The target is an XRE family transcriptional regulator from Pseudomonadota.

Target sequence: MKMRVKMGTVVPKMGTVVRLDEIPGDYRAAMAMALHAELGSTHRAIKSAMRWSGASERTVKYWFAGERGPSGEHLVSLARHSDAVLIALLALAGRLIVEEAEDRERR

Starting binder: HPSIRQLKQALAAYSIFREKAEENLERYREEAKTEENREDLEEAEKSHKKFIKYVNKQAKATKKALREAEEAEQ

Computed backbone of the complex, before any changes:
């Protein structure tokens, strides 16, 4: 028996366009994006996050939906297993190191 | 308002998220060659494509905000 995971739950609600120019670092959205990027959107993804964090299925579903963010202890556990979660944390903290822009022409 | 540094940080993260999502799609396609998981993986692929669209939309909005912030500092 297979479960279906719908991506619509991570998209901001309709009615008002949510602009990230105010807060590109929305904690709940950043963590949801990281989890989807790392694990995908299947029931298997939810089970993996449960295994990594020790959190209940209900709690993990809230994270994937972007409705709640992981607590500090859950965040540490997720970051131990997921580069995407760690990268999201570093970006929110302004500490992500980017090395892609070094190939510039000289004058 | 977010700083130019915060906006650049967000863009970098979005790029990495897109790359990981594309890697996941490739892995799902490889796994789908075993017939047992094909329908499940096709749904996951469809969901993942929607996620990539969402991330690209966020990156576009953030890139616009970055340009505006850089212009305001001139």
């Amino acid at each position: 028996m297979k479960m279906r995971v719908k991506m619509g739950t991570v998209v901001p609600k309709m009615g008002t366009v949510v602009r990230l120019d105010e807060i590109p670092g929305d904690y709940r959205a950043a963590m949801a994006m990281a989890l989807h990027a790392e694990l995908g959107s299947t029931h298997r993804a939810i089970k993996s996050a449960m295994r990594w964090s020790g959190a209940s299925e209900r709690t993990v579903k809230y994270w994937f939906a972007g409705e709640r963010g992981p607590s500090g202890e859950h965040l540490v556990s997720l970051a131990r297993h997921s580069d995407a979660v760690l990268i999201a944390l570093l970006a929110l903290a302004g500490r992500l190191i980017v090395e892609e822009a070094e190939d510039r022409e000289r004058r | 308002h977010p700083s130019i540094r915060q906006l650049k940080q967000a863009l970098a993260a979005y790029s990495i998220f897109r790359e990981k999502a594309e890697e996941n799609l490739e892995r799902y396609r490889e796994e789908a060659k075993t017939e047992e998981n094909r329908e499940d993986l096709e749904e996951a692929e469809k969901s993942h494509k929607k996620f990539i669209k969402y991330v690209n939309k966020q990156a576009k909005a953030t890139k616009k905000a970055l340009r505006e912030a850089e212009e305001a500092e001139q």

Every structure and binding effect described here is a computational prediction, not a measurement.

## Design 1

Binder Ala13, in helix 1, grazes target Ile87, Ala91 and Leu96, while loop residue Glu36 has no steady contact. Would Ala13Val with Glu36Leu help or hurt the predicted interaction?

Result: Neither, really, and the starting binder remains the parent, the best design so far. Valine grazes the same residues and Leu36 stays unengaged, so the added hydrophobic bulk apparently finds little to bury.

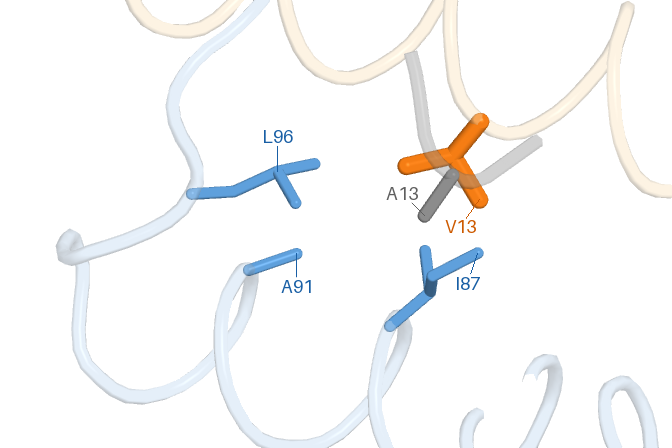
Ala13Val near target Ile87, Ala91 and Leu96, with the old side chain gray, the new one orange and target residues blue. Each close-up shows one of several predicted models, with close polar atoms joined by dashes; the text follows the consensus of the predictions, so the two can differ.

## Design 2

Binder Phe17, in helix 1, rests against target Met33, Ala34, Ala37, Ala84 and Ala88. Is Phe17Met likely to improve, impair or maintain predicted binding?

Result: It likely impairs it greatly. The binder shifts, and Met17 keeps most of these contacts but misses Ala84. A flexible chain probably fills this alanine-lined surface less well than a broad, rigid ring.

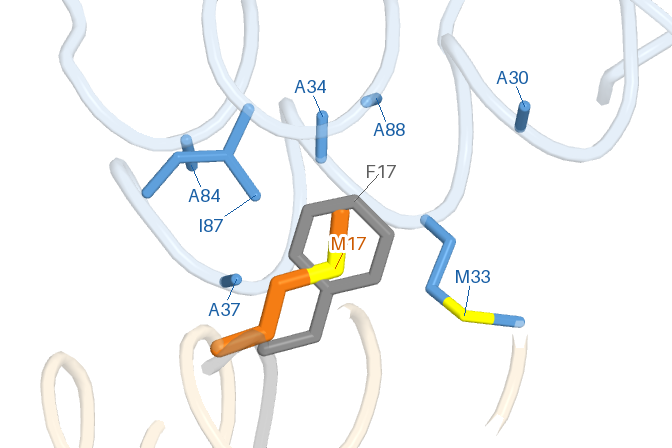
Phe17Met among target Met33, Ala34, Ala37, Ala84 and Ala88.

## Design 3

In binder helix 2, His48 touches target Gly40, and Phe51 lies against target Met33, His36 and Ala37. In the model, does His48Asn with Phe51Ala tighten or loosen the complex?

Result: It loosens the modelled complex severely, leaving no reliable placement for the binder. Removing the Phe51 ring plausibly leaves a gap, though either substitution could contribute.

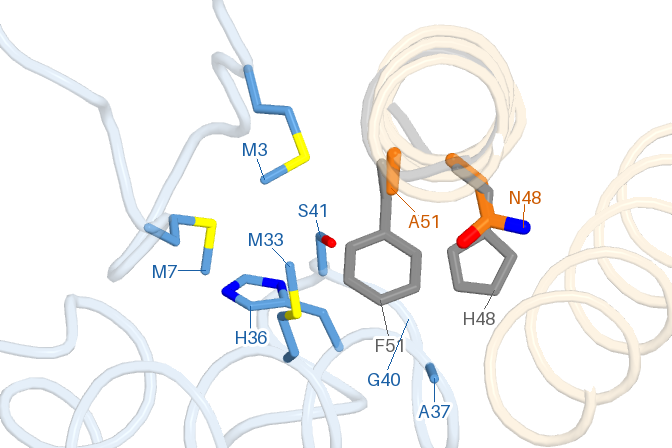
His48Asn and Phe51Ala near target Met33, His36, Ala37 and Gly40.

## Design 4

Binder Pro2, in the opening loop, touches target Pro24. Gln9, in helix 1, contacts target Ala91, Gly94 and Leu96 and hydrogen-bonds to the backbone of Arg95 and Leu96. Is Pro2Leu with Gln9Arg predicted to improve on the parent?

Result: No, it is a large step backward, with no dependable bound arrangement. Arginine may be unable to reproduce glutamine's backbone bonds, but the pair does not isolate the cause.

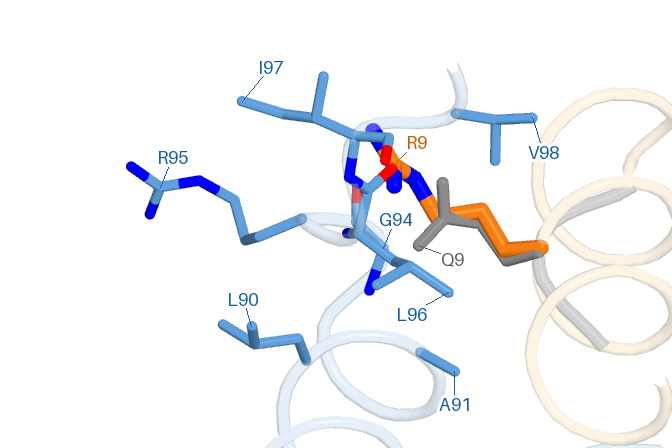
Gln9Arg, laid onto the parent's pose, near target Ala91, Gly94, Arg95 and Leu96.

## Design 5

Binder Phe51 covers target Met33, His36 and Ala37. Does the Phe51Tyr variant retain less predicted affinity than the parent?

Result: No, it retains about the same, and the parent stays. Tyrosine keeps those contacts and hydrogen-bonds to the Met33 backbone, while binder Tyr28 loses its bond to target Leu39. The shared aromatic ring seems to be what matters.

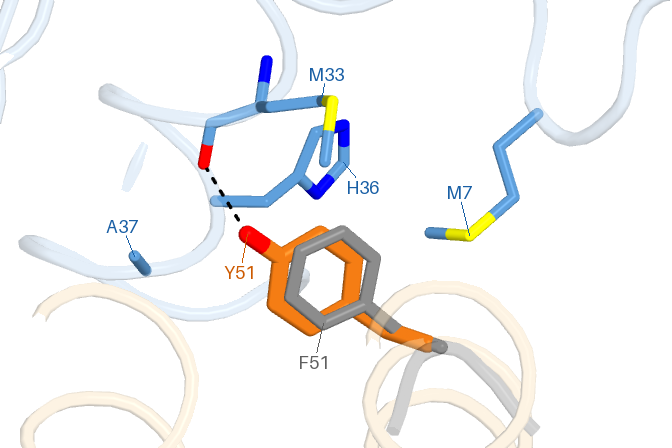
Phe51Tyr near target Met33, His36 and Ala37, with the parent laid onto the new pose.

## Design 6

One helical turn beyond Phe51 and its patch, binder Tyr54 meets target Val11, Pro12 and Met33. Would Phe51Met with Tyr54Leu help or hurt the predicted interaction?

Result: Hurt, badly. The model cannot place the binder with confidence. Both replacements are hydrophobic, which suggests that the size or shape of at least one ring counts too.

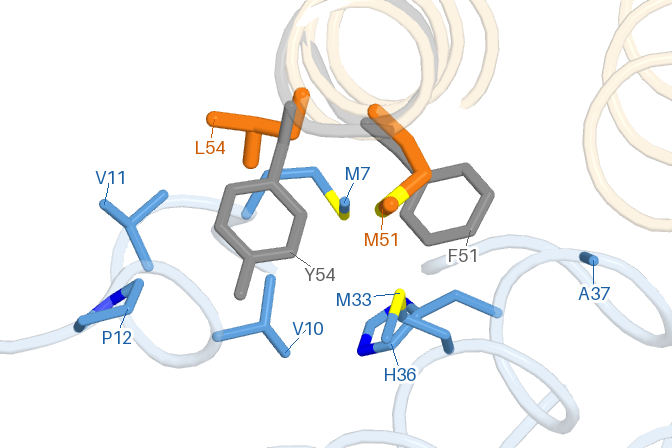
Phe51Met and Tyr54Leu, laid onto the parent's pose, near target Val11, Pro12, Met33 and His36.

## Design 7

The parent still has Phe51 against target Met33, His36 and Ala37. Estimate whether Phe51Leu alone improves, impairs or maintains modelled binding.

Result: It likely impairs it greatly. The binder shifts and leucine contacts only His36, apparently lacking the reach and flat face to span the patch.

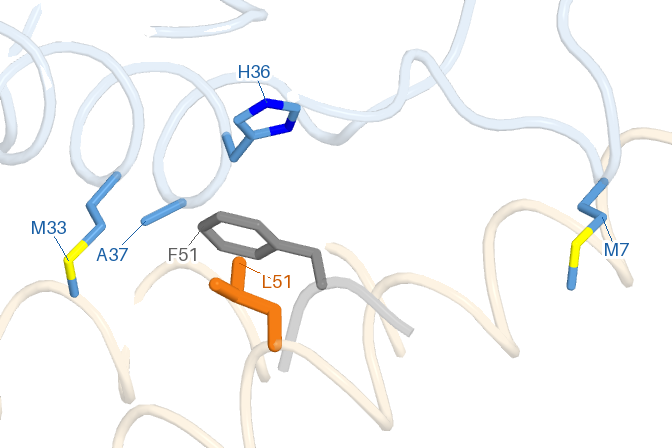
Phe51Leu beside target Met33, His36 and Ala37.

## Design 8

Binder Ala10, in helix 1, just brushes target Pro24. In the model, does Ala10Tyr tighten or loosen the complex?

Result: Neither; predicted binding is about unchanged, and the substitution is not kept. Tyrosine settles against target Leu20 as the binder shifts. There seems to be room for a ring here, but little reward.

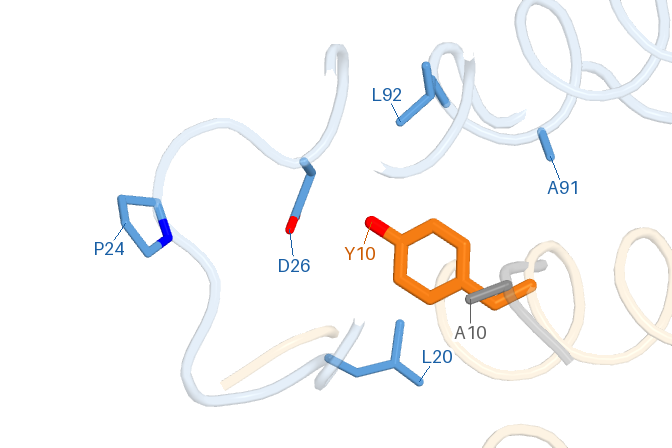
Ala10Tyr near target Leu20 and Pro24.

## Design 9

Binder Asn24, in helix 1, hydrogen-bonds to the backbone of target Ala37 and Glu38. Ser47, in helix 2, grazes target Ser41. Is Asn24Ser with Ser47Arg a predicted improvement on the parent?

Result: No, a step backward. Ser24 only skims target Ala37 through Gly40, and Arg47 still grazes Ser41. Serine is probably too short to keep the backbone bonds, although arginine may share the blame.

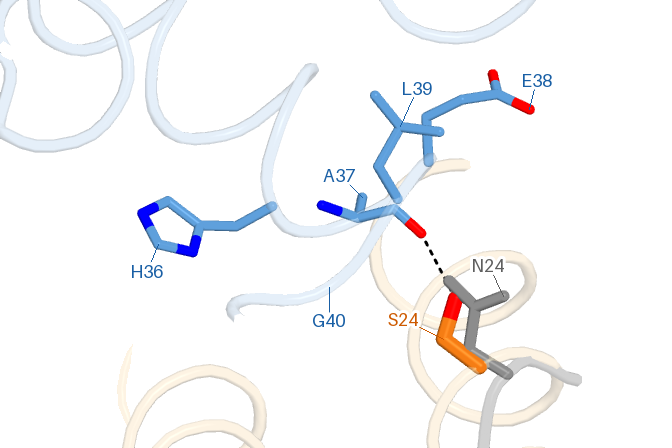
Asn24Ser beside target Ala37, Glu38, Leu39 and Gly40.

## Design 10

Binder Gln9 hydrogen-bonds to the target backbone at Arg95 and Leu96. Does the Gln9Leu variant retain less predicted affinity than the parent?

Result: Yes, far less, and its position on the target becomes uncertain. Leucine cannot form side-chain hydrogen bonds. Together with the arginine variant, this suggests that the loop needs a polar group of glutamine's particular reach and geometry.

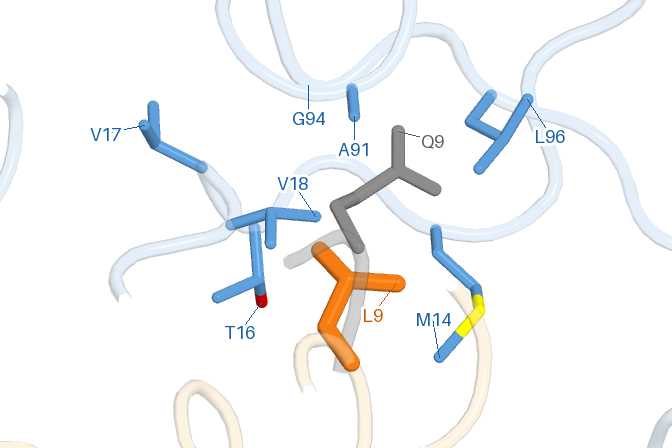
Gln9Leu near target Ala91, Gly94 and Leu96.

## Design 11

Binder Ala13 lightly touches target Ile87, Ala91 and Leu96, and Tyr54 contacts target Val11, Pro12 and Met33. Would Ala13Ile with Tyr54Ile help or hurt the predicted interaction?

Result: Hurt, by a wide margin. Ile13 meets target Pro24 and Ala91, Ile54 keeps only Val11, and binder Arg5 and Gln9 lose contacts with target Gly94. Crowding at 13, lost coverage at 54, or both could be responsible.

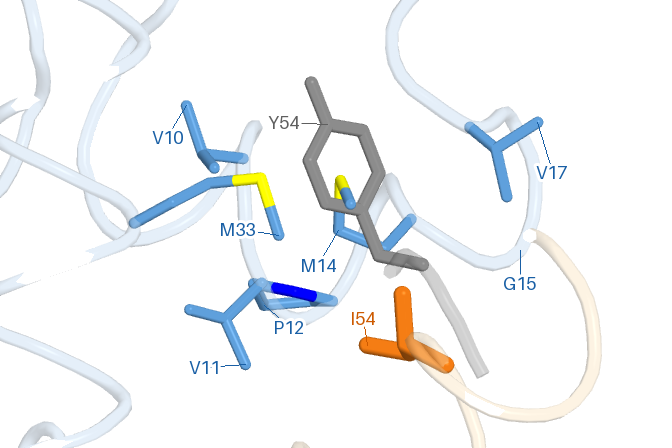
Tyr54Ile near target Val11, Pro12 and Met33.

## Design 12

Binder Phe51 spans target Met33, His36 and Ala37. Is Phe51Ile likely to improve, impair or maintain computed binding?

Result: It likely impairs it, though less than leucine does. Isoleucine touches target Met14 and His36 but gives up Met33 and Ala37, again pointing to the value of a ring.

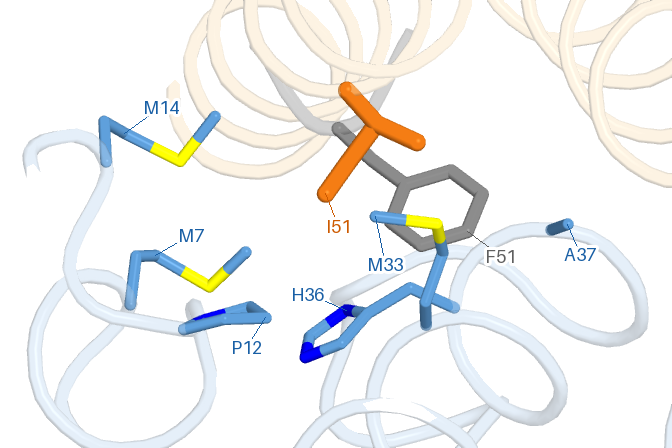
Phe51Ile near target Met14, Met33, His36 and Ala37.

## Design 13

In binder helix 2, Gln58 touches target Leu20, while Glu73 has no steady contact. In the model, does Gln58Leu with Glu73Ala tighten or loosen the complex?

Result: It tightens the modelled complex, and this design becomes the parent. Leu58 nestles against target Val18 and Met33, while Ala73 remains unengaged. A nonpolar side chain plausibly suits those greasy neighbours better than an amide, but neither substitution is tested alone.

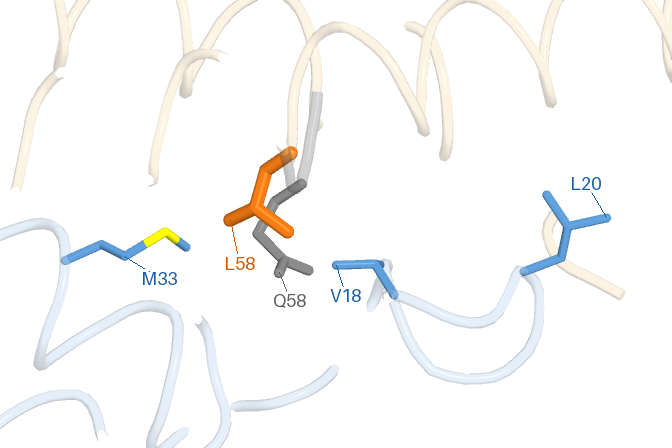
Gln58Leu near target Val18, Leu20 and Met33.

## Design 14

Binder His48 sits by target Gly40, and Thr62, also in helix 2, has no steady partner. Is His48Asp with Thr62Glu predicted to improve on the parent?

Result: No, a step backward. Asp48 hydrogen-bonds to target Ser41, and Glu62 grazes target Arg19 and Leu20. However, the binder shifts: Phe17 loses target Ala88, and binder Arg27 approaches target Arg44. That lost packing and like-charge repulsion may outweigh the new bond.

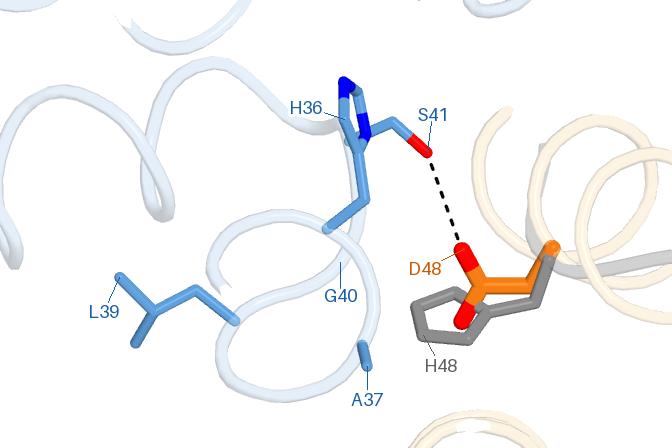
His48Asp near target Gly40 and Ser41.

## Design 15

Binder Glu70, near the end of helix 2, has no steady target contact. Does the Glu70Lys variant retain less predicted affinity than the parent?

Result: No, it holds more, and becomes the parent. Lys70 makes no steady contact either. Elsewhere, binder Lys20 gains a salt bridge to target Asp83, and binder Ala21 gains a backbone hydrogen bond with target Ala37, replacing one from Asn24. The charge reversal may act indirectly; the contacts do not show how.

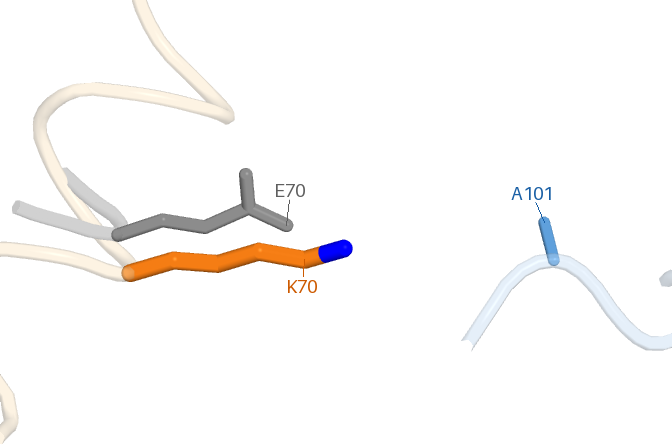
Glu70Lys with target Ala101.

## Design 16

Binder His1, at the tip of the opening loop, brushes target Asp21. Would His1Asn help or hurt the predicted interaction?

Result: Hurt. Asparagine brushes Asp21 too, but the binder shifts and loses the recently gained Lys20 salt bridge and Ala21 backbone bond. Nothing at position 1 explains this.

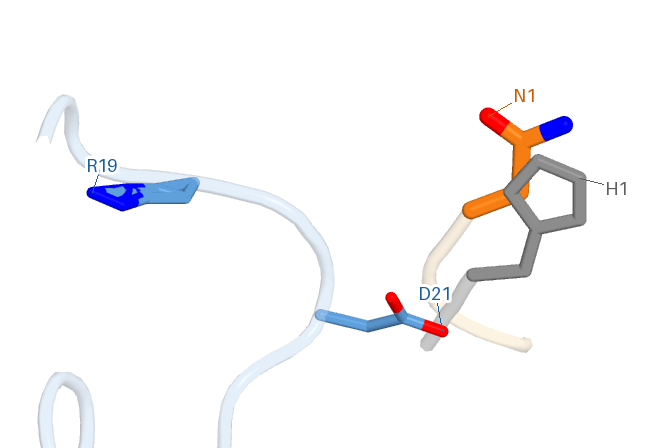
His1Asn near target Arg19 and Asp21.

## Design 17

Neither binder Glu22, in helix 1, nor Arg38, in helix 2, steadily touches the target. Estimate whether Glu22Gln with Arg38Leu improves, impairs or maintains predicted binding.

Result: It likely maintains it, and the parent stays. Both new residues also lack steady contacts, which probably explains the indifference.

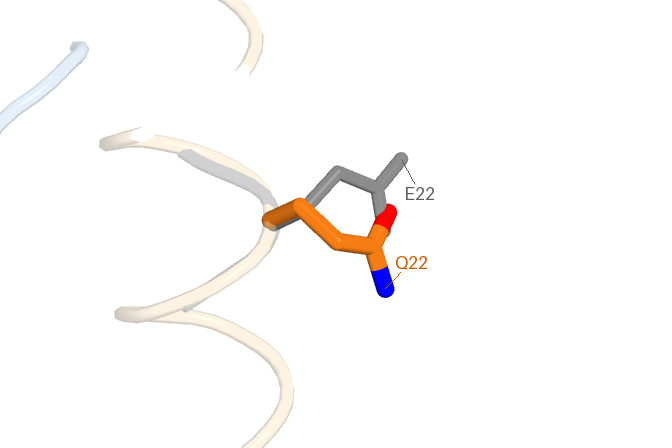
Glu22Gln, with no target residue close enough to draw.

## What the predictions favor

The best design overall is Design 15, which carries Gln58Leu, Glu70Lys and Glu73Ala and is predicted to bind far better than the starting binder.

Final binder: HPSIRQLKQALAAYSIFREKAEENLERYREEAKTEENREDLEEAEKSHKKFIKYVNKLAKATKKALREAKEAAQ

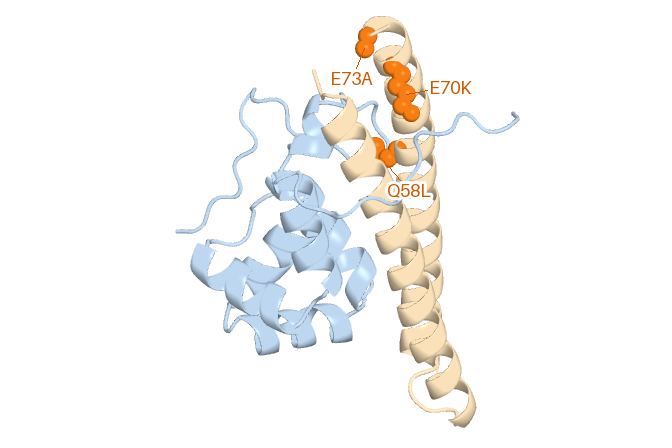
The final complex, with the target pale blue, the binder pale orange and side chains that differ from the start as orange spheres.

The predictions favor a hydrophobic core around target Met33. Binder position 17 prefers phenylalanine to methionine against the neighbouring alanines, and position 51 wants phenylalanine or tyrosine across Met33, His36 and Ala37. Tyr54 and Leu58 extend this cover, though the evidence for each comes only from paired substitutions.

Around that core, they favor polar side chains that reach the target backbone: glutamine at 9 for Arg95 and Leu96 and, less certainly, asparagine at 24 for the stretch from Ala37 to Leu39. Binder Lys8, Lys20 and Glu31 form salt bridges with target Glu102, Asp83 and Arg44, respectively, but are not themselves varied. Lys70 and His1 are preferred for reasons that remain unclear.

The predictions argue against swapping the interface rings for aliphatic side chains, or shortening or removing the polar groups that bond to the target backbone. An extra contact alone, such as the hydroxyl bond at 51 or the ring at 10, brings no predicted gain.